Designing a minibinder for a HEPN domain protein

The target is a HEPN domain-containing protein from Actinomycetes, possibly one domain of a longer chain. The binder has 79 residues.

Target sequence: MERLLKEGRLEPITGAAAAGDMHLQSARAMLASAEREADHNPEAAYVLAYDAVRKAATGLLAQQALRPRQNGHHVTVEEAVRAQFNGDFHEMAALRRRRGEIEYPIAPGDNVTSEEVADAIQVSARIVAAAGTILPTLSFYR

Starting binder: SFFEEVLKEFIARVAKENGNEEFLKFAREFIERHRQELEMGYEALKAGKLTKEDLKVFVESIKYEAYEDAIEKFEALNQ

The predicted pose of the binder on its target:
């Protein structure tokens, strides 16, 4: 955390406490969408599963009145939540890397299987649930 | 709709910084993924569960995420 603040990769924000809960609600909705899409559109479902985790992490930081600076926000959000809650968030890195391969394919034929999506959704559900447990412990101002 | 208002403002700001049509297409695609999220925020404001300042911070966070995703995709595909 302190390194990210010193490097200017995290910055304080005001009026963010209620926004943390909104981000968590969004994460749960994204996860539900991933579950619905898993069989028909596994690539979209994988992206939704990762986005649910990112949104949950963003919500925890927003509850602490923090946000990443614009550049490299995916990696900064991951580093910040892992610095505080590594046991709950360490699997986020694999999701982020695979989502990047799906969103920005350099070569054709890199398909996401239904089994891969099911595993990603399971990981995402554990992380989002952990974020739901953590979020109320972080409410210091609103 | 509240989303359409946010969409218009977002695209206008992005176009001032980079008017490239492919980039604007990506910006629209990424902000669209947040449609339901933005409508939820507005409903929470109307229900008295958020202040205007809370909603503003929430909306700006979403705009930054969409903008960063558009930059990341544009650079990845145009290198």
């Amino acid at each position: 955390m302190e390194r990210l603040l010193k490097e200017g990769r995290l910055e304080p924000i005001t009026g963010a406490a209620a926004a943390g809960d909104m981000h968590l609600q969004s994460a749960r909705a994204m996860l539900a969408s991933a579950e619905r899409e898993a069989d028909h559109n596994p690539e979209a479902a994988y992206v939704l599963a990762y986005d649910a985790v990112r949104k949950a992490a963003t919500g925890l930081l927003a509850q602490q009145a923090l946000r990443p600076r614009q550049n490299g926000h995916h990696v900064t959000v991951e580093e910040a939540v892992r610095a505080q809650f590594n046991g709950d968030f360490h699997e986020m890195a694999a999701l982020r890397r695979r989502r990047g391969e799906i969103e920005y394919p350099i070569a054709p034929g890199d398909n996401v299987t239904s089994e891969e999506v099911a595993d990603a959704i399971q990981v995402s559900a554990r992380i989002v649930a952990a974020a739901g447990t953590i979020l109320p412990t972080l409410s210091f101002y609103r | 709709s509240f989303f359409e208002e946010v969409l218009k403002e977002f695209i206008a700001r992005v176009a001032k910084e980079n008017g490239n049509e492919e980039f604007l297409k990506f910006a629209r695609e990424f902000i669209e993924r947040h449609r339901q999220e933005l409508e939820m925020g507005y409903e929470a404001l109307k229900a008295g569960k958020l202040t205007k300042e809370d909603l503003k911070v929430f909306v700006e966070s979403i705009k930054y995420e969409a903008y960063e995703d558009a930059i990341e995709k544009f650079e990845a595909l145009n290198q």

The target's site includes a helical surface around M22, H23 and S26, a charged patch with R54, K55 and R99, and a stretch running from R67 through a loop to H73 and H74. All structures and outcomes here come from computation, and none from experiment. Each step alters the current lead, the best design so far, beginning with the starting binder.

Problem: V57I with E68L, good idea or bad idea for binding?

Solution: Neither, really. Predicted binding holds steady. In the binder's third helix, I57 touches the target's A16 just as valine did. L68 gives up glutamate's hydrogen bond to the target's N71 backbone and rests against Q70 and H73. Neither substitution is kept.

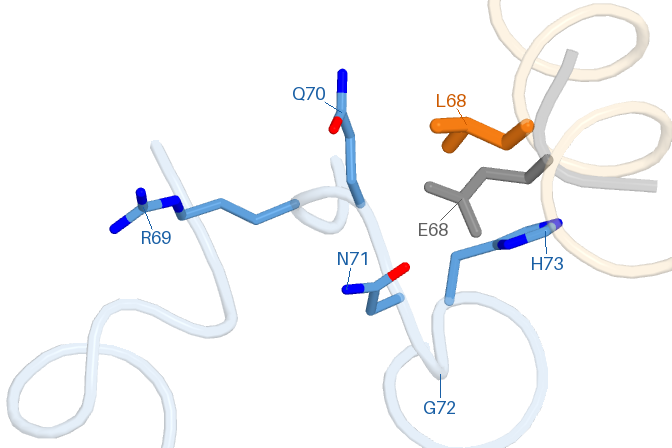
E68L near the target's Q70, N71 and H73, with the old side chain gray, the new one orange and target residues blue. Each close-up shows one of several predicted models, with close polar atoms joined by dashes; only those that persist from model to model count as bonds in the text.

Problem: We need a binder at least as good as the current lead. Does F58N clear that bar?

Solution: No, it is predicted to fall short. The binder's F58 lies against the target's M22 and H23, whereas the asparagine variant cannot be placed reliably on the target. A small polar group probably cannot replace the ring's broad nonpolar surface.

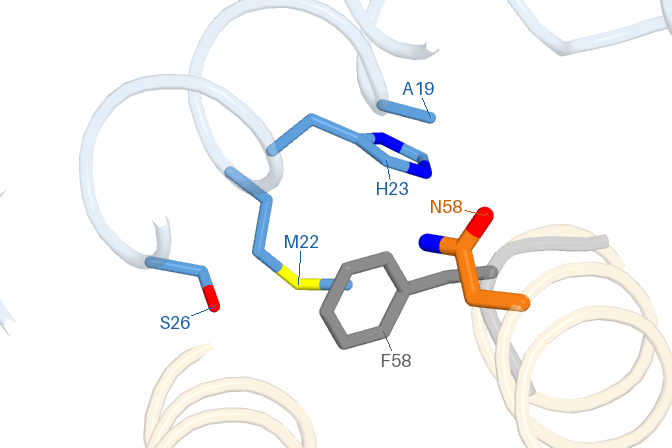
F58N beside the target's M22, H23 and S26.

Problem: What do Y64D and E68D together do to affinity?

Solution: They raise it, by prediction, and this variant becomes the current lead. Y64 lay against the target's R67 and Q70, while D64 only grazes R67 and H73. The shorter acid at 68 trades its hydrogen bond to the target's N71 backbone for bonds to the backbone of G72 and H73. Backbone NH groups suit a carboxylate, which may explain the gain, though neither substitution is tested alone.

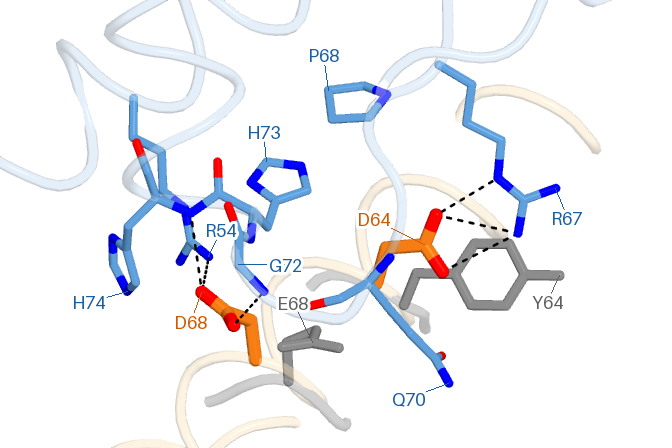
Y64D and E68D with the target's R54, R67, G72 and H73.

Problem: Is E37V with E65D a good idea?

Solution: A bad one, as modelled binding drops sharply. The binder's E37, in the second helix, and E65, in the third, both form salt bridges with the target's K55, and E37 also hydrogen-bonds to S26. The variant has no dependable bound arrangement. Valine removes one charge and aspartate shortens the other's reach, so either or both could be responsible.

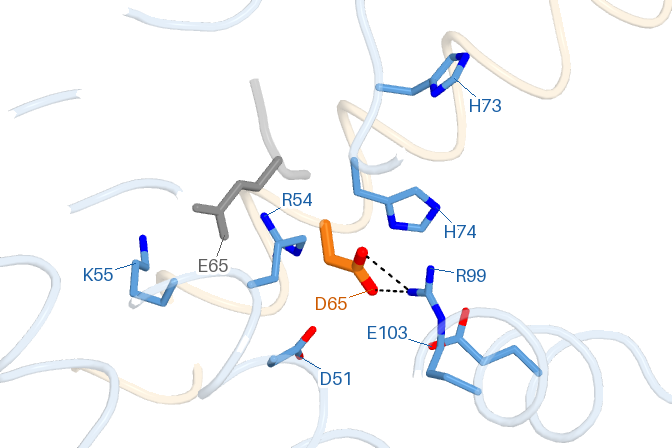
E65D near the target's R54 and K55.

Problem: Does L7K at least equal the current lead?

Solution: Yes, it is predicted to surpass it, and K7 is carried forward. Neither leucine nor lysine makes lasting contact with the target from this spot in the first helix, so the contacts do not explain the gain.

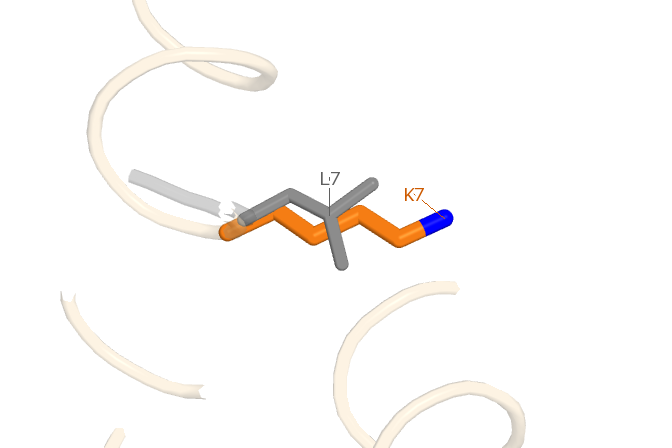
L7K, with no target residue close enough to draw.

Problem: How does affinity respond to D54K with I62T?

Solution: Computed affinity rises, and both join the current lead. In the third helix, D54 only brushed the target's A17 to A19, while the longer K54 settles against A19. T62 hydrogen-bonds to the target's K55, which isoleucine merely skimmed. A hydroxyl plausibly suits that charged neighbor better, but the credit belongs to the pair.

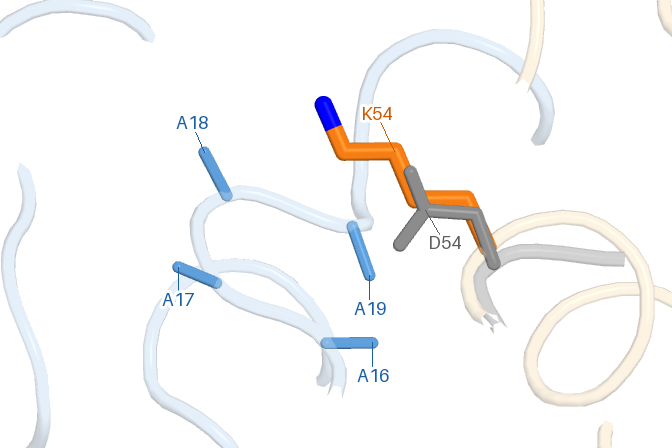
D54K beside the target's A16 to A19.

Problem: E53N, good idea or bad?

Solution: Neither, with predicted binding about the same. The binder's E53 touches the target's loop at G15 and A16, and the shorter asparagine loses that contact, which therefore seems dispensable. The current lead keeps E53.

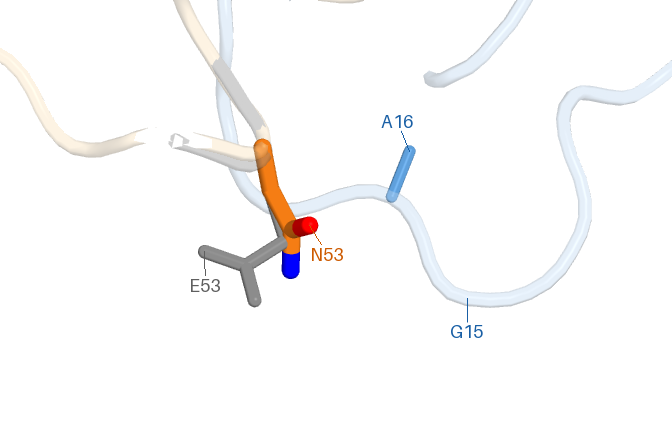
E53N near the target's G15 and A16.

Problem: Does F58M measure up to the current lead?

Solution: No, it falls far short in the prediction. The binder's F58 now nestles among the target's M22, H23, S26 and K55, and with methionine no convincing complex emerges. Since methionine is also nonpolar, the ring's flat, rigid shape probably matters too.

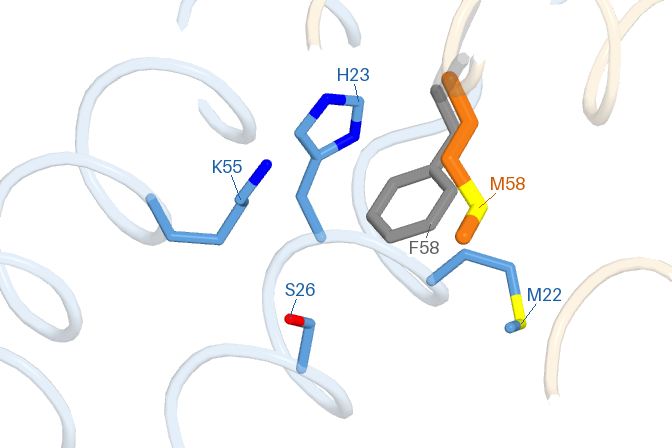
F58M among the target's M22, H23, S26 and K55.

Problem: What happens to affinity with D64Y and D68H?

Solution: Predicted affinity falls steeply. In the current lead, D64 forms a salt bridge with the target's R67. D68 forms one with R54 and hydrogen-bonds to the backbone of G72, H73 and H74. The variant loses these interactions, with H68 simply leaning on Q70. Y64 finds new hydrogen bonds to the target's backbone from P68 to Q70, but they apparently cannot compensate.

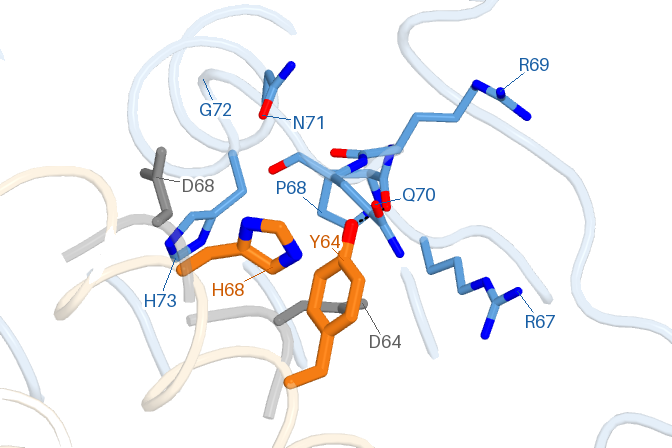
D64Y and D68H along the target's R67 to H73.

Problem: Is A27G good or bad for binding?

Solution: Neither, as modelled binding barely moves. Position 27, in the second helix, has no steady contact with the target as alanine or glycine. Glycine tends to loosen helices, but no clear cost appears here. A27 stays.

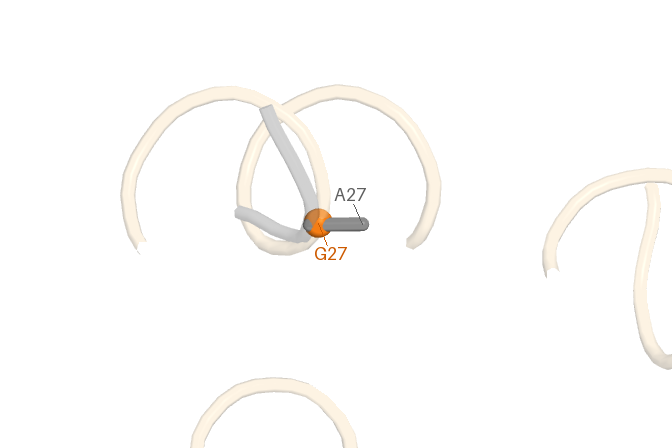
A27G, with no target residue within drawing range.

Problem: Does F30T with E60L meet the standard of the current lead?

Solution: Yes, it is predicted to match it, without replacing it. The binder's F30 only skirts the target's R99, E103 and Y104, and threonine loses touch with them. L60 still lies against the target's R67 but cannot make glutamate's salt bridge. Neither that ring nor that charge looks essential, although new contacts elsewhere may offset their loss.

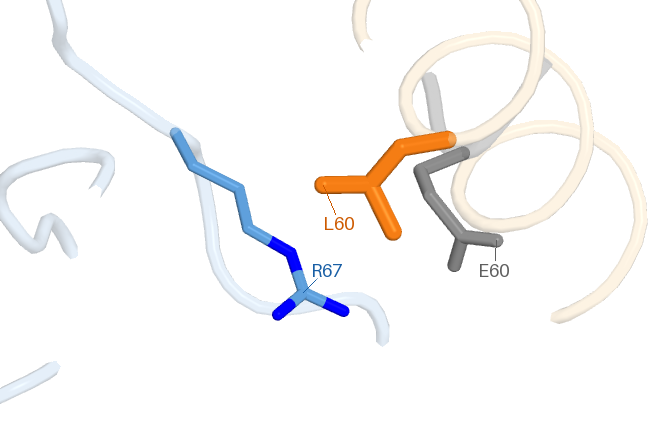
E60L beside the target's R67.

Problem: What do E53N and F58V do to affinity?

Solution: They lower it greatly in the model. N53 slips off the target's G15 and A16, and V58 reaches only M22, leaving H23, S26 and K55. Because E53N alone made little difference, valine is the likely cause, being too small to fill the ring's place.

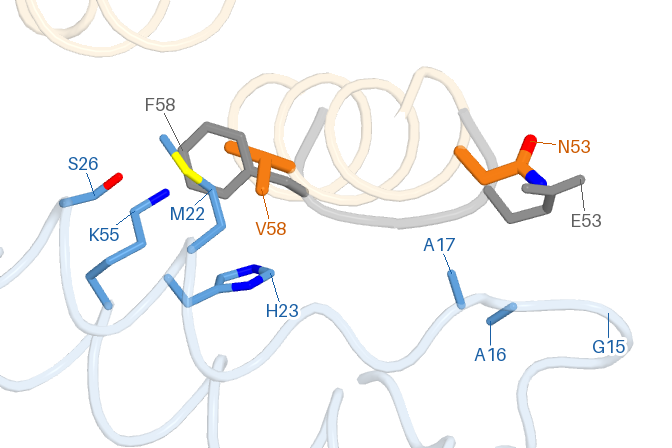
E53N and F58V with the target's G15, A16, M22, H23, S26 and K55.

Problem: L50M, good idea or bad?

Solution: Bad, since predicted binding drops. From the loop before the binder's third helix, both side chains touch the target's M22. Nearby, however, the binder's V57 loses the target's I13, and E53 loses A16. Branched leucine may seat this edge better, though the contacts leave the cause uncertain.

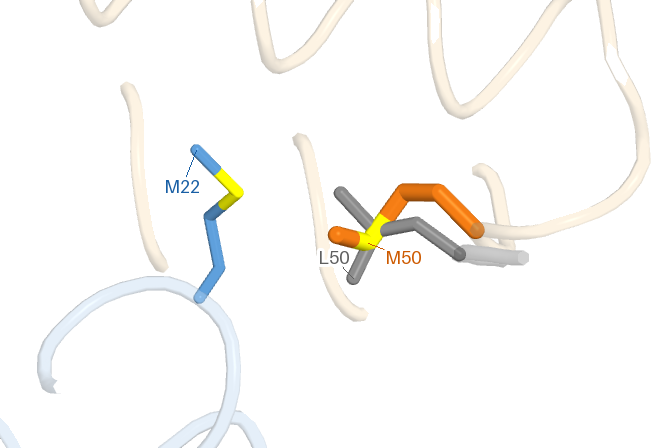
L50M against the target's M22.

Problem: Is R13H with D68K at least as good as the current lead?

Solution: No, it is predicted to be far worse. In the first helix, H13 removes a close approach between the binder's arginine and the target's R67, but K68 brings its own positive charge near R67. Lysine also loses aspartate's salt bridge to R54 and its bonds to the G72 to H74 backbone, bonding to the P68 backbone instead. Charge reversal is the likelier culprit, though it is not isolated.

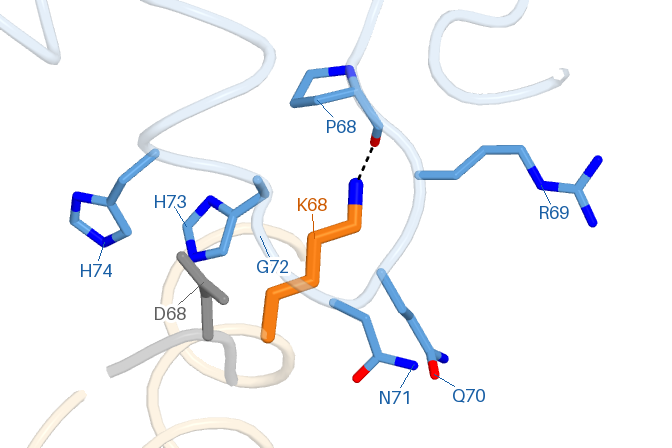
D68K near the target's P68 to H74.

Problem: What does D68H alone do to affinity?

Solution: It lowers computed affinity. Histidine still touches the target's H73, but the R54 salt bridge and backbone hydrogen bonds vanish, supporting a real role for aspartate. The loss is smaller than with D64Y added, so D64 probably helps as well.

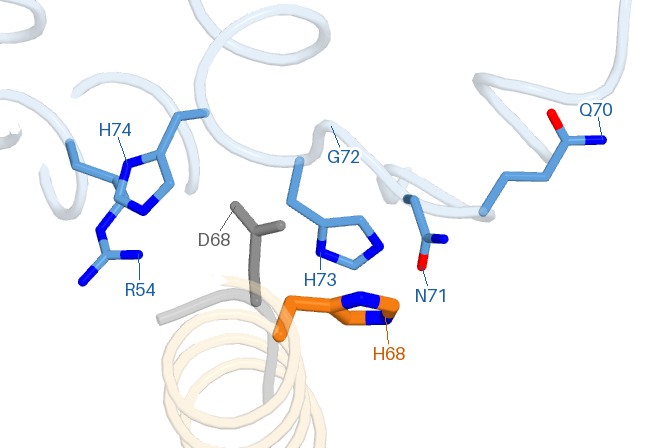
D68H near the target's R54, G72, H73 and H74.

Problem: Is Y67K a good idea or a bad one?

Solution: Neither, for predicted binding is about level. In the third helix, Y67 rests against the target's Q70, and lysine makes no lasting contact. The binder's I71 gains contact with the target's N71, perhaps making up the difference. Y67 stays.

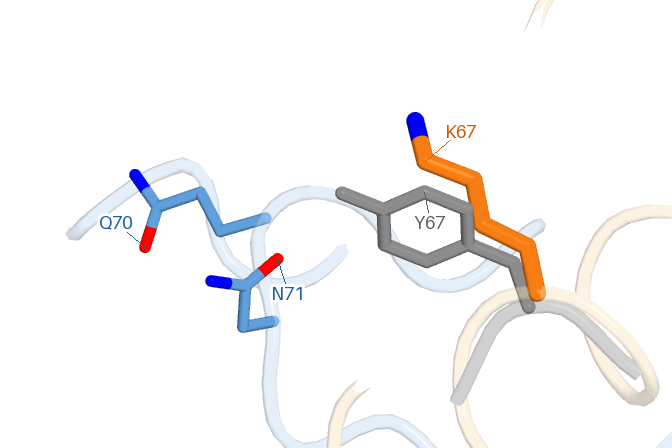
Y67K near the target's Q70 and N71.

The best design overall carries L7K, D54K, I62T, Y64D and E68D. It is predicted to bind far better than the starting binder, with a confidently modelled interface.

Final binder: SFFEEVKKEFIARVAKENGNEEFLKFAREFIERHRQELEMGYEALKAGKLTKEKLKVFVESTKDEAYDDAIEKFEALNQ

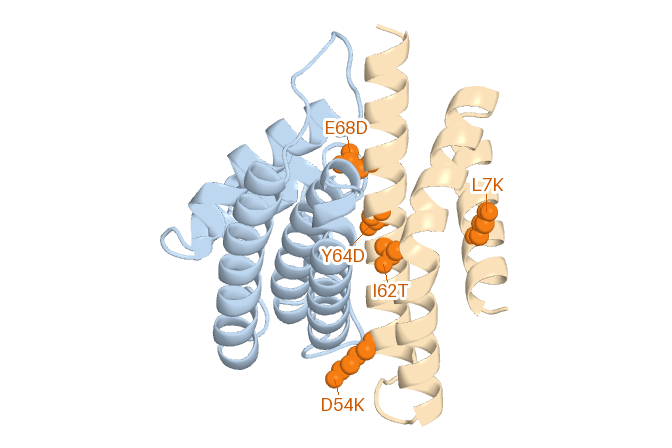
The final complex, with the target pale blue, the binder pale orange and side chains that differ from the start as orange spheres.

The predictions favor a binder with a nonpolar anchor beside a set of acids. Binder position 58 wants phenylalanine against the target's M22 and H23, and position 50 prefers leucine to methionine at M22. A short acid at 68 suits the target's R54 and the G72 to H74 backbone, while aspartate at 64 pairs with R67. Glutamates at 37 and 65 and threonine at 62 engage the target's K55. The binder's R33 and D69 also form salt bridges, but their importance is untested.

Lysines at binder positions 7 and 54 are favored, the first for unclear reasons and the second only as tested with T62. Positions 27, 30, 53, 57, 60 and 67 tolerate the substitutions tried. The predictions argue against replacing the ring at 58 with asparagine, methionine or valine, putting histidine or probably lysine at 68, and weakening both acids that face K55 at once.